A minibinder against an Rrf2 family protein

The surface covered by the binder lay on an Rrf2 family protein from Bacillota, and took in one face of an arginine-bearing helix, the start of a neighbouring helix and an adjacent loop. The binder, a helical protein of 63 residues, met it with its first and third helices.

Target sequence: MKYSTKYSDAIHILAYIHLFKGSDLSSDRIAQSVETNPAYVRRIMSDLRVSGLLASQRGKPNPTLTREPKDISLLDIYASVEKEHQLLHVDKKTNPNCMIGGNIQNVLETTYASLQQKIEAEMAAISLQSIIEGIQQSANNESE

Starting binder sequence: NELTKEERLDVAFDEMFEEYLRVKAKSKGDEEEDRALKERLRRIALAYGLSDDDFDELYAAIQ

A model of the two together, with the target as the first chain:
């Protein structure tokens, strides 16, 4: 779980499609950029299409973003590719006859719910556009 | 003008995945329904000129 890169790869795929609009946007070409296999990219692109972030005409190999990158939040992308939205999970098997074990679950459920809300609010505040701008600025600094 | 093999894999997968989700939303998990769905998905892949081996790879990725 801690080493899944699906969210990162979804962001990468959407950025690629925007930046290389008009070029070869096949799963094979995108997979080369991500350094993964095309089947994996196809699955992510299909999840993004089902969620409404990506579109194409039936039988046409030209995927497009359905909104401008400034109108796509990181939360939108997260929700499109992660079935399990909760990031933190309370251990439900603690000893109820212990003062700590009998009380920690409820305390952590409340704490984790608060953290989850804050994380989702921050994701909602970051746009795909800001990620794309960061990529472009980083690339420009390297060539200087 | 004609789609490359990689483009045919992409457009076939999109159509197969969309059909898969559409049918599974209504399904009760019947094995006969699953078999009929797999054959329908195979016909989609074949319509794009893909081989049975190509279909098997795309279908495995849907699972």
């Amino acid at each position: 779980m801690k080493y899944s890169t699906k969210y990162s790869d979804a962001i990468h795929i959407l950025a690629y499609i925007h930046l290389f609009k008009g070029s070869d946007l096949s799963s094979d070409r995108i997979a080369q950029s991500v350094e993964t296999n095309p089947a994996y990219v196809r699955r992510i692109m299909s999840d993004l299409r089902v969620s409404g972030l990506l579109a194409s005409q039936r039988g046409k190999p030209n995927p497009t973003l359905t909104r401008e990158p400034k109108d796509i939040s990181l939360l939108d992308i997260y929700a499109s590719v992660e079935k399990e939205h909760q990031l933190l999970h309370v251990d439900k098997k603690t000893n109820p006859n212990c003062m700590i074990g009998g009380n920690i679950q409820n305390v952590l459920e409340t704490t984790y719910a608060s953290l989850q809300q804050k994380i989702e609010a921050e994701m909602a505040a970051i746009s795909l556009q800001s990620i794309i701008e960061g990529i472009q600025q980083s690339a420009n600094n390297e060539s200087e | 003008n004609e789609l490359t093999k990689e483009e045919r894999l992409d457009v076939a997968f999109d159509e197969m995945f969309e059909e898969y989700l559409r049918v599974k939303a209504k399904s009760k998990g019947d094995e006969e329904e699953d078999r009929a769905l797999k054959e329908r998905l195979r016909r989609i892949a074949l319509a794009y000129g893909l081989s049975d081996d190509d279909f098997d790879e795309l279908y495995a990725a849907i699972q």

Each step edited the baseline, meaning the best design up to that point. All structures were predicted by computer, and the outcomes were calculated from their interfaces rather than measured.

The first step changed binder Leu9, which lay in the first helix against target Arg42, to Val. The variant came out behind in the prediction. Valine still reached Arg42, but its shorter, β-branched side chain may have suited the helix less well.

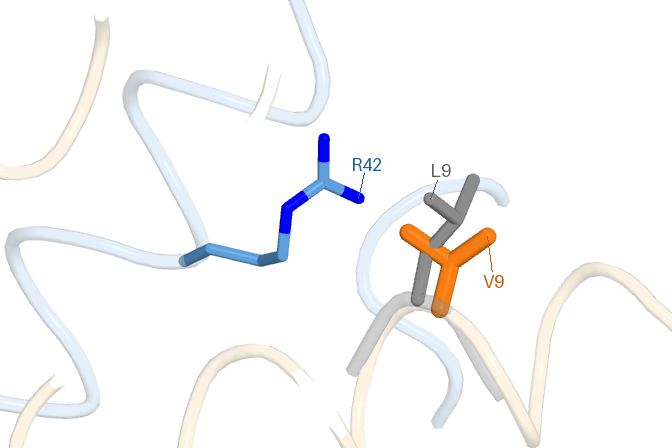
Leu9 to Val beside target Arg42, with the old side chain gray, the new one orange and target residues blue. Here and below, any dashes link polar atoms that lie close in one sampled model; the discussion ignores those that don't recur across predictions.

Next came Val11 to Asn and Tyr48 to Asn. The valine rested on target Gly59, Lys60 and Pro61, while the tyrosine, in the second helix, grazed Gly59. The predicted effect was strongly negative. Asn11 hydrogen-bonded to the Gly59 backbone and Asn48 made no lasting contact, suggesting that a polar bond was poor compensation for nonpolar packing, although either edit could have been responsible.

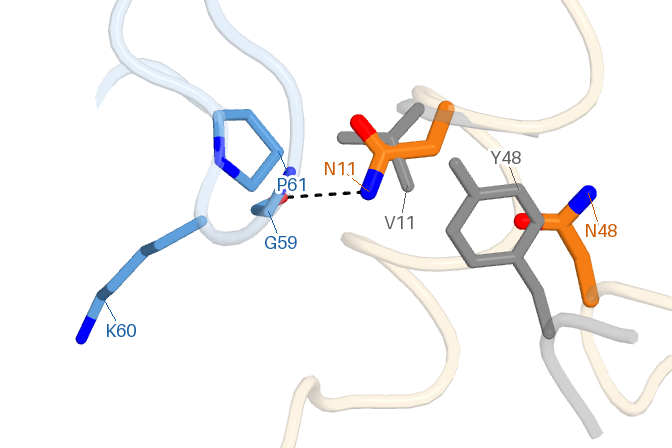
Val11 to Asn and Tyr48 to Asn, with target Gly59, Lys60 and Pro61.

Val11, on that same target loop, was then changed alone to Leu. The calculation disfavored it. Leucine touched target Gly59 and Lys60 but not Pro61, so the loop seemed to prefer the compact shape of valine.

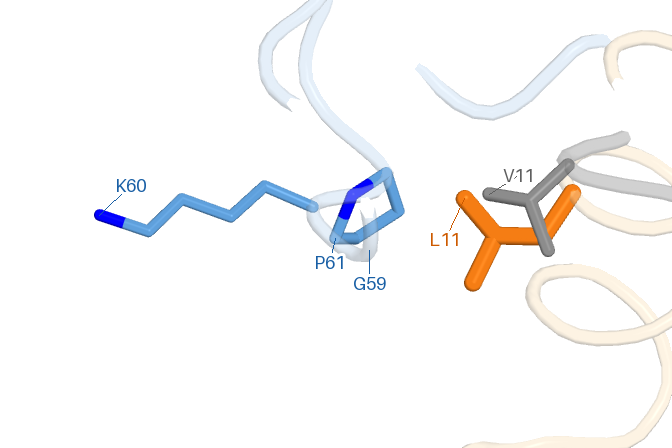
Val11 to Leu, with target Gly59, Lys60 and Pro61.

Phe17 to Asn was paired with Glu18 to Ile. The ring had covered target Ser46 and Val50, and the glutamate had formed a salt bridge with target Arg58. Predicted affinity fell sharply. Asn17 hydrogen-bonded to Ser46, while Ile18 found no stable partner. The loss of packing, of the charge pair, or of both probably accounted for the fall.

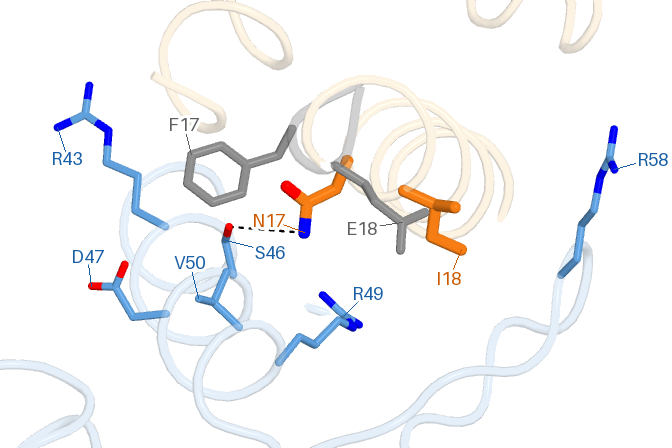
Phe17 to Asn and Glu18 to Ile, near target Ser46, Val50 and Arg58.

Leu21 to Tyr and Ile62 to Leu altered residues that only brushed target Val50 and Arg43, respectively. Together they were predicted to be harmful. Tyr21 settled against Val50, but Leu62 lost touch with the target, and binder Phe13 and Ala61 both let go of Arg43, which may have outweighed the gain.

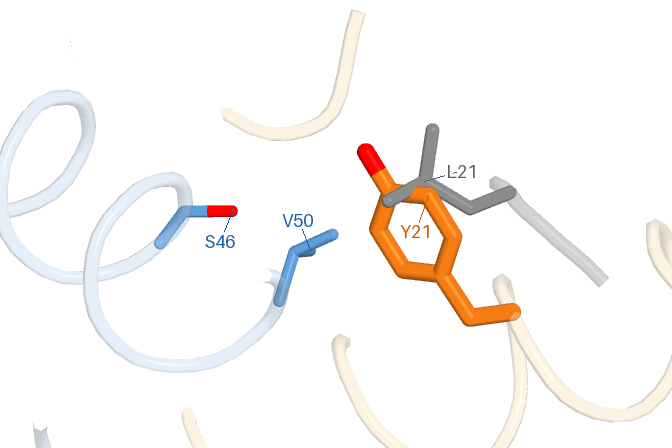
Leu21 to Tyr, with target Ser46 and Val50.

The next step combined Glu15 to Gln with Ala61 to Pro. Glu15 had paired with target Arg58, and the backbone of Ala61 had hydrogen-bonded to target Arg43. The variant came out far behind in the prediction and could not be placed reliably on the target. Proline may have distorted the third helix, though its effect was not isolated.

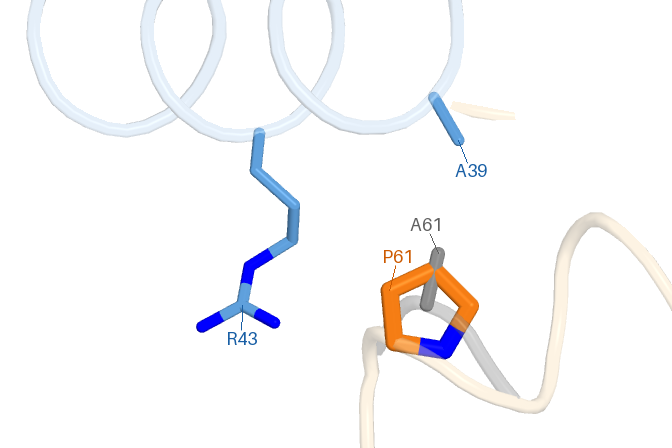
Ala61 to Pro, overlaid on the earlier design's pose, with target Ala39 and Arg43.

Leu9 to Tyr and Phe17 to Tyr followed, the former site touching target Arg42 and the latter Ser46 and Val50. The predicted effect was negative. Tyr9 stayed on Arg42, but binder Leu58 lost that contact. Tyr17 left Val50 and hydrogen-bonded to target Arg43 and Asp47. Such bonds compete with water and may not have repaid the altered packing.

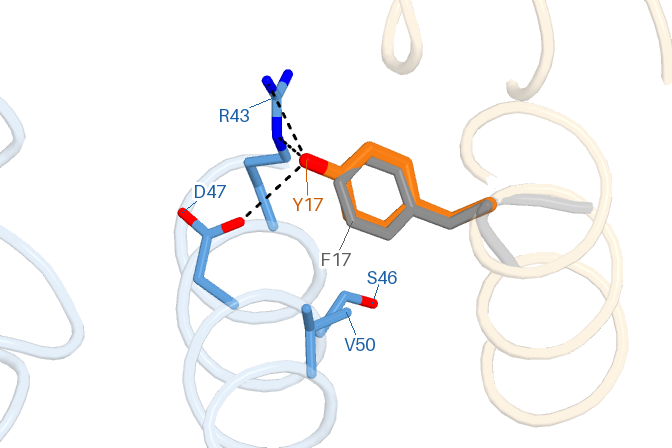
Phe17 to Tyr, with target Arg43, Ser46, Asp47 and Val50.

Asp14 to Trp was made together with Arg22 to Glu. The aspartate had a hydrogen bond to target Ser46 and a salt bridge to Arg49, whereas Arg22 had no consistent contact. Predicted affinity rose, and both edits entered the baseline. Trp14 lay against target Met45, Arg49, Ser56, Pro61 and Pro63 and hydrogen-bonded to the Pro61 backbone. Glu22 paired with target Arg58, and binder Glu18 now engaged Arg49 and Ser56. The large indole plausibly filled the space between the target's helix and loop, but this step could not apportion the credit.

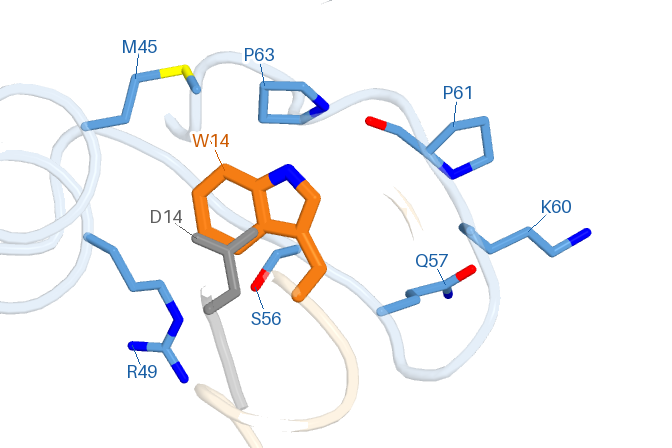
Asp14 to Trp, among target Met45, Arg49, Ser56, Pro61 and Pro63.

On this baseline, Ala60, a third-helix residue skimming target Arg43, was changed to Leu. The edit was predicted to be neutral and was not kept. Leucine touched Arg43 just as lightly, so its extra bulk probably lay outside the interface.

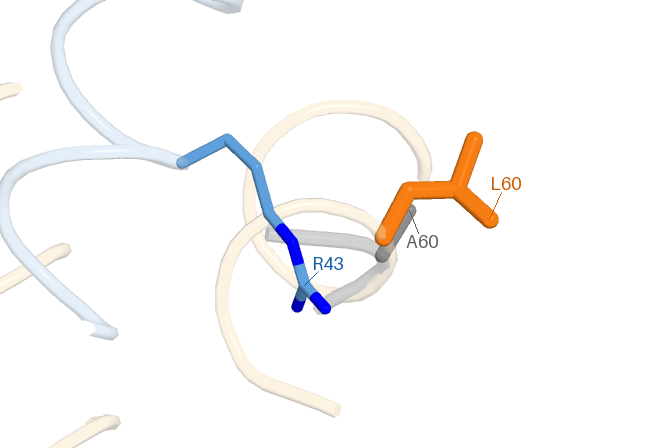
Ala60 to Leu, beside target Arg43.

Asp10 to Ala replaced a residue that hydrogen-bonded to the backbone and side chain of target Ser27 and formed a salt bridge with Arg42. The calculation strongly disfavored it. Alanine merely rested against target Ser26 and Pro61. The carboxylate had probably served as an anchor, since the exposed backbone amides at the start of a helix suit a negative charge.

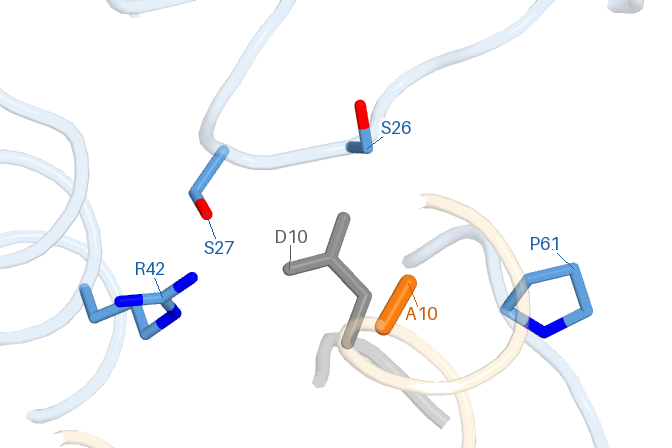
Asp10 to Ala, with target Ser26, Ser27, Arg42 and Pro61.

Glu6 to Pro came with Glu19 to Gln. Glu6 had lain against the like-charged target Asp28, and Glu19 had paired with target Arg58. Predicted affinity dropped steeply. Pro6 scarcely reached Asp28, and binder residues 18, 19 and 22 all lost contacts with Arg58. Any relief of repulsion was apparently outweighed, perhaps by proline disturbing the first helix.

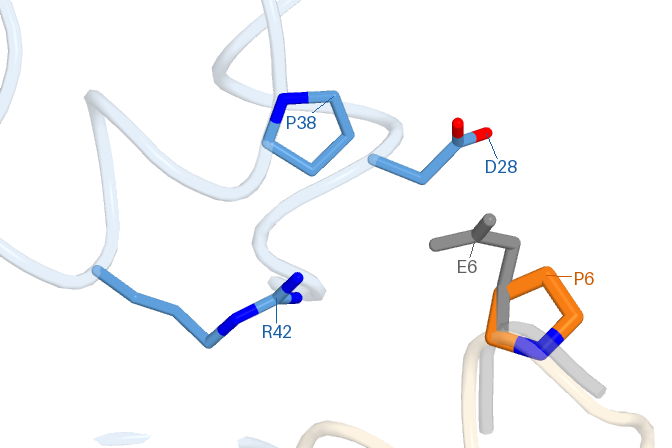
Glu6 to Pro, with target Asp28, Pro38 and Arg42.

Glu15 to Ala and Glu22 to Gln removed two charges, one at the fringe of target Arg58 and Gly59, the other salt-bridged to Arg58. The prediction was essentially unchanged, and the baseline stood. Neither new residue held the target, and binder Glu19 also lost its bridge, implying that charge pairs with Arg58 contributed little.

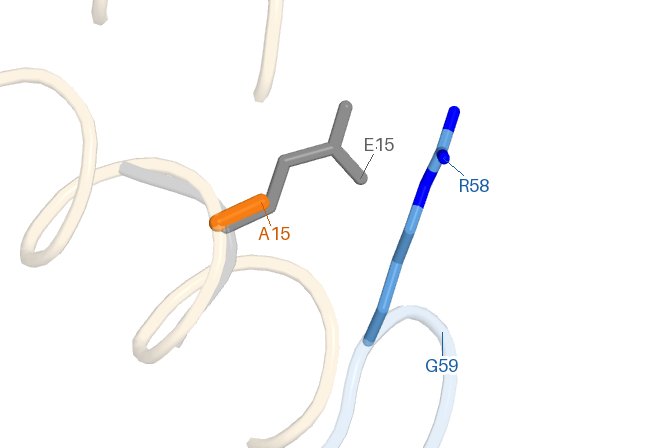
Glu15 to Ala, with target Arg58 and Gly59.

Glu6 to Ala was then joined to Asp10 to Glu, altering the contact with target Asp28 and the bonds to Ser27 and Arg42. The pair was predicted to be very harmful, and no dependable binding arrangement emerged. The Ser27 site may have required the shorter reach of aspartate, although the loss of Glu6 could also have mattered.

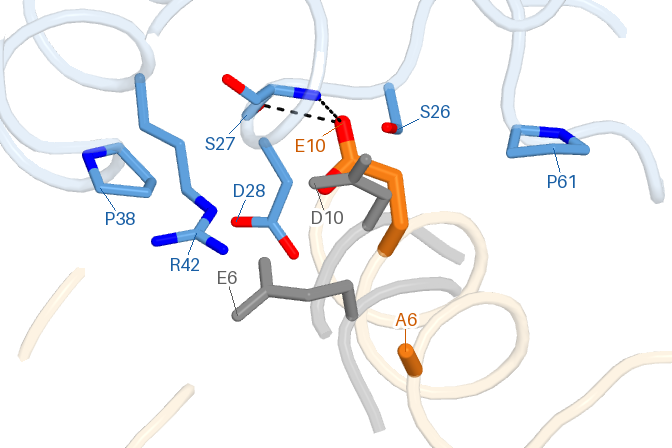
Asp10 to Glu and Glu6 to Ala, near target Ser27, Asp28 and Arg42.

Ala61 to Glu changed a residue that sat against target Arg42 and Arg43, its backbone hydrogen-bonded to Ser46. This design came out behind in the prediction. Glu61 touched target Ala39, paired with Arg42 and moved its backbone bond to Arg43, while binder Phe17 lost target Arg49 and binder Glu18 lost Ser56. The longer side chain seemingly shifted the binder at the expense of distant contacts.

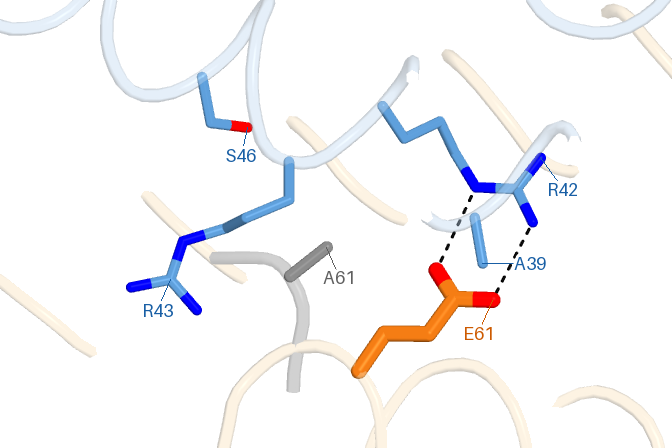
Ala61 to Glu, with target Ala39, Arg42, Arg43 and Ser46.

Trp14 to Asp was tried with Glu57 to Asp. The tryptophan had spanned the target's helix and loop, while Glu57 had touched target Ala39 and paired with Arg42. Predicted affinity fell. Asp14 held only target Arg49, Asp57 had no steady partner, and binder Glu18 lost its bonds to Arg49 and Ser56. This fitted an important role for tryptophan, again without isolating it.

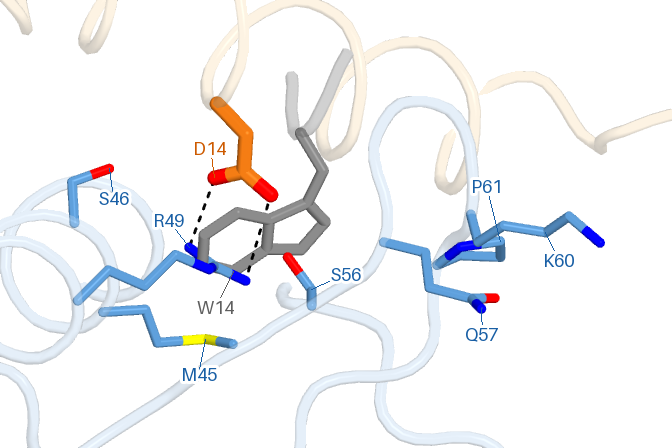
Trp14 to Asp, near target Met45, Ser46, Arg49, Ser56 and Pro61.

Phe17, now lying on target Ser46 and Arg49, was changed to Leu. The calculation favored the edit, and it joined the baseline. Leucine kept both contacts, and binder Phe13 gained one with Ser46. A smaller but still nonpolar side chain may have let the helices fit more closely.

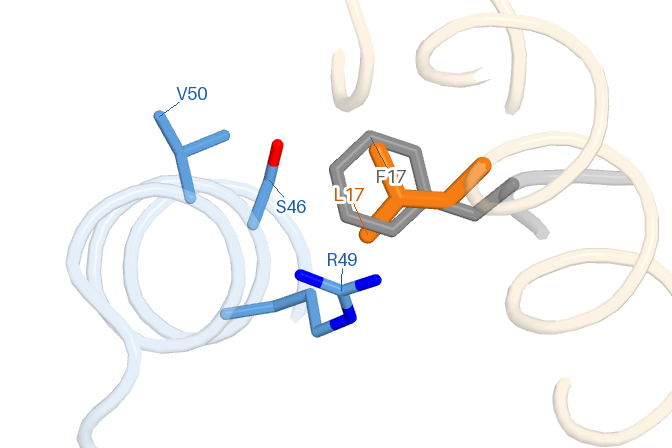
Phe17 to Leu, with target Ser46, Arg49 and Val50.

Leu9 to Gly removed a side chain that by then only grazed target Arg42. The predicted effect was severely negative, leaving the binder's position uncertain. So slight a contact could not explain this; more likely, flexible glycine weakened the first helix or its packing within the binder.

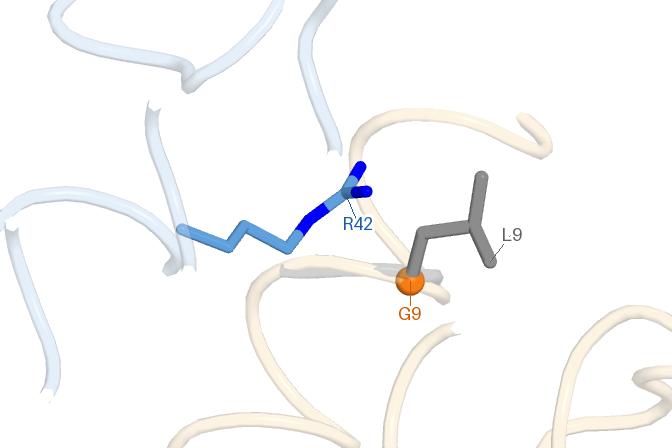
Leu9 to Gly, overlaid on the earlier design's pose, with target Arg42.

Glu18 to Asp shortened the residue that paired with target Arg49 and hydrogen-bonded to Ser56. The variant came out level in the prediction, and glutamate was retained. Aspartate made both bonds, suggesting that either length would serve.

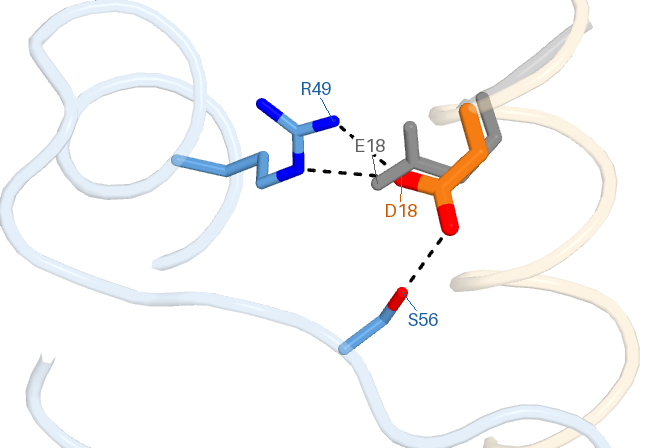
Glu18 to Asp, with target Arg49 and Ser56.

Leu58, which leaned on target Arg42 from the third helix, was changed to Gly. The edit was predicted to be harmful. Glycine made no lasting contact, and probably both uncovered the nonpolar stem of the arginine and loosened the binder's helix.

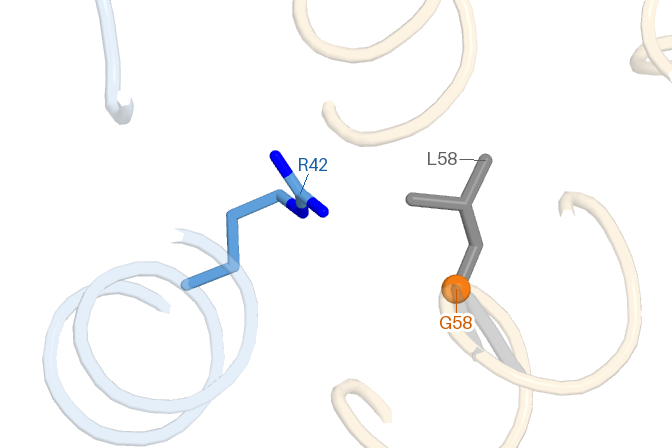
Leu58 to Gly, beside target Arg42.

The best design overall therefore carried Asp14 to Trp, Phe17 to Leu and Arg22 to Glu. It came out far ahead of the start in the prediction, with a confidently modelled interface.

Final binder sequence: NELTKEERLDVAFWEMLEEYLEVKAKSKGDEEEDRALKERLRRIALAYGLSDDDFDELYAAIQ

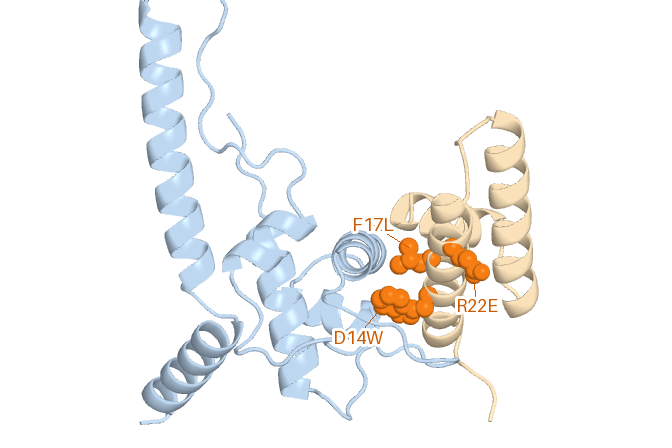
The final complex, with the target pale blue, the binder pale orange and side chains that differ from the start as orange spheres.

The predictions favored a binder whose first helix carried most of the interface. They favored aspartate at position 10, bonded to target Ser27 and Arg42, and a compact valine at 11 against the target loop. Tryptophan at 14, between target Met45, Arg49 and the loop prolines, was supported by paired edits. Leucine was preferred to phenylalanine at 17, beside the packing of binder Phe13, and either acid served at 18 opposite target Arg49 and Ser56. On the third helix, the preferred design surrounded target Arg42 with Glu57, Leu58 and a small Ala61.

The calculations disfavored glycine at binder positions 9 and 58, valine at 9, and the combinations that put proline into a helix or asparagine at nonpolar contacts. Salt bridges to target Arg58 appeared dispensable, and new polar bonds brought no predicted gain in variants that gave up established packing without replacing it.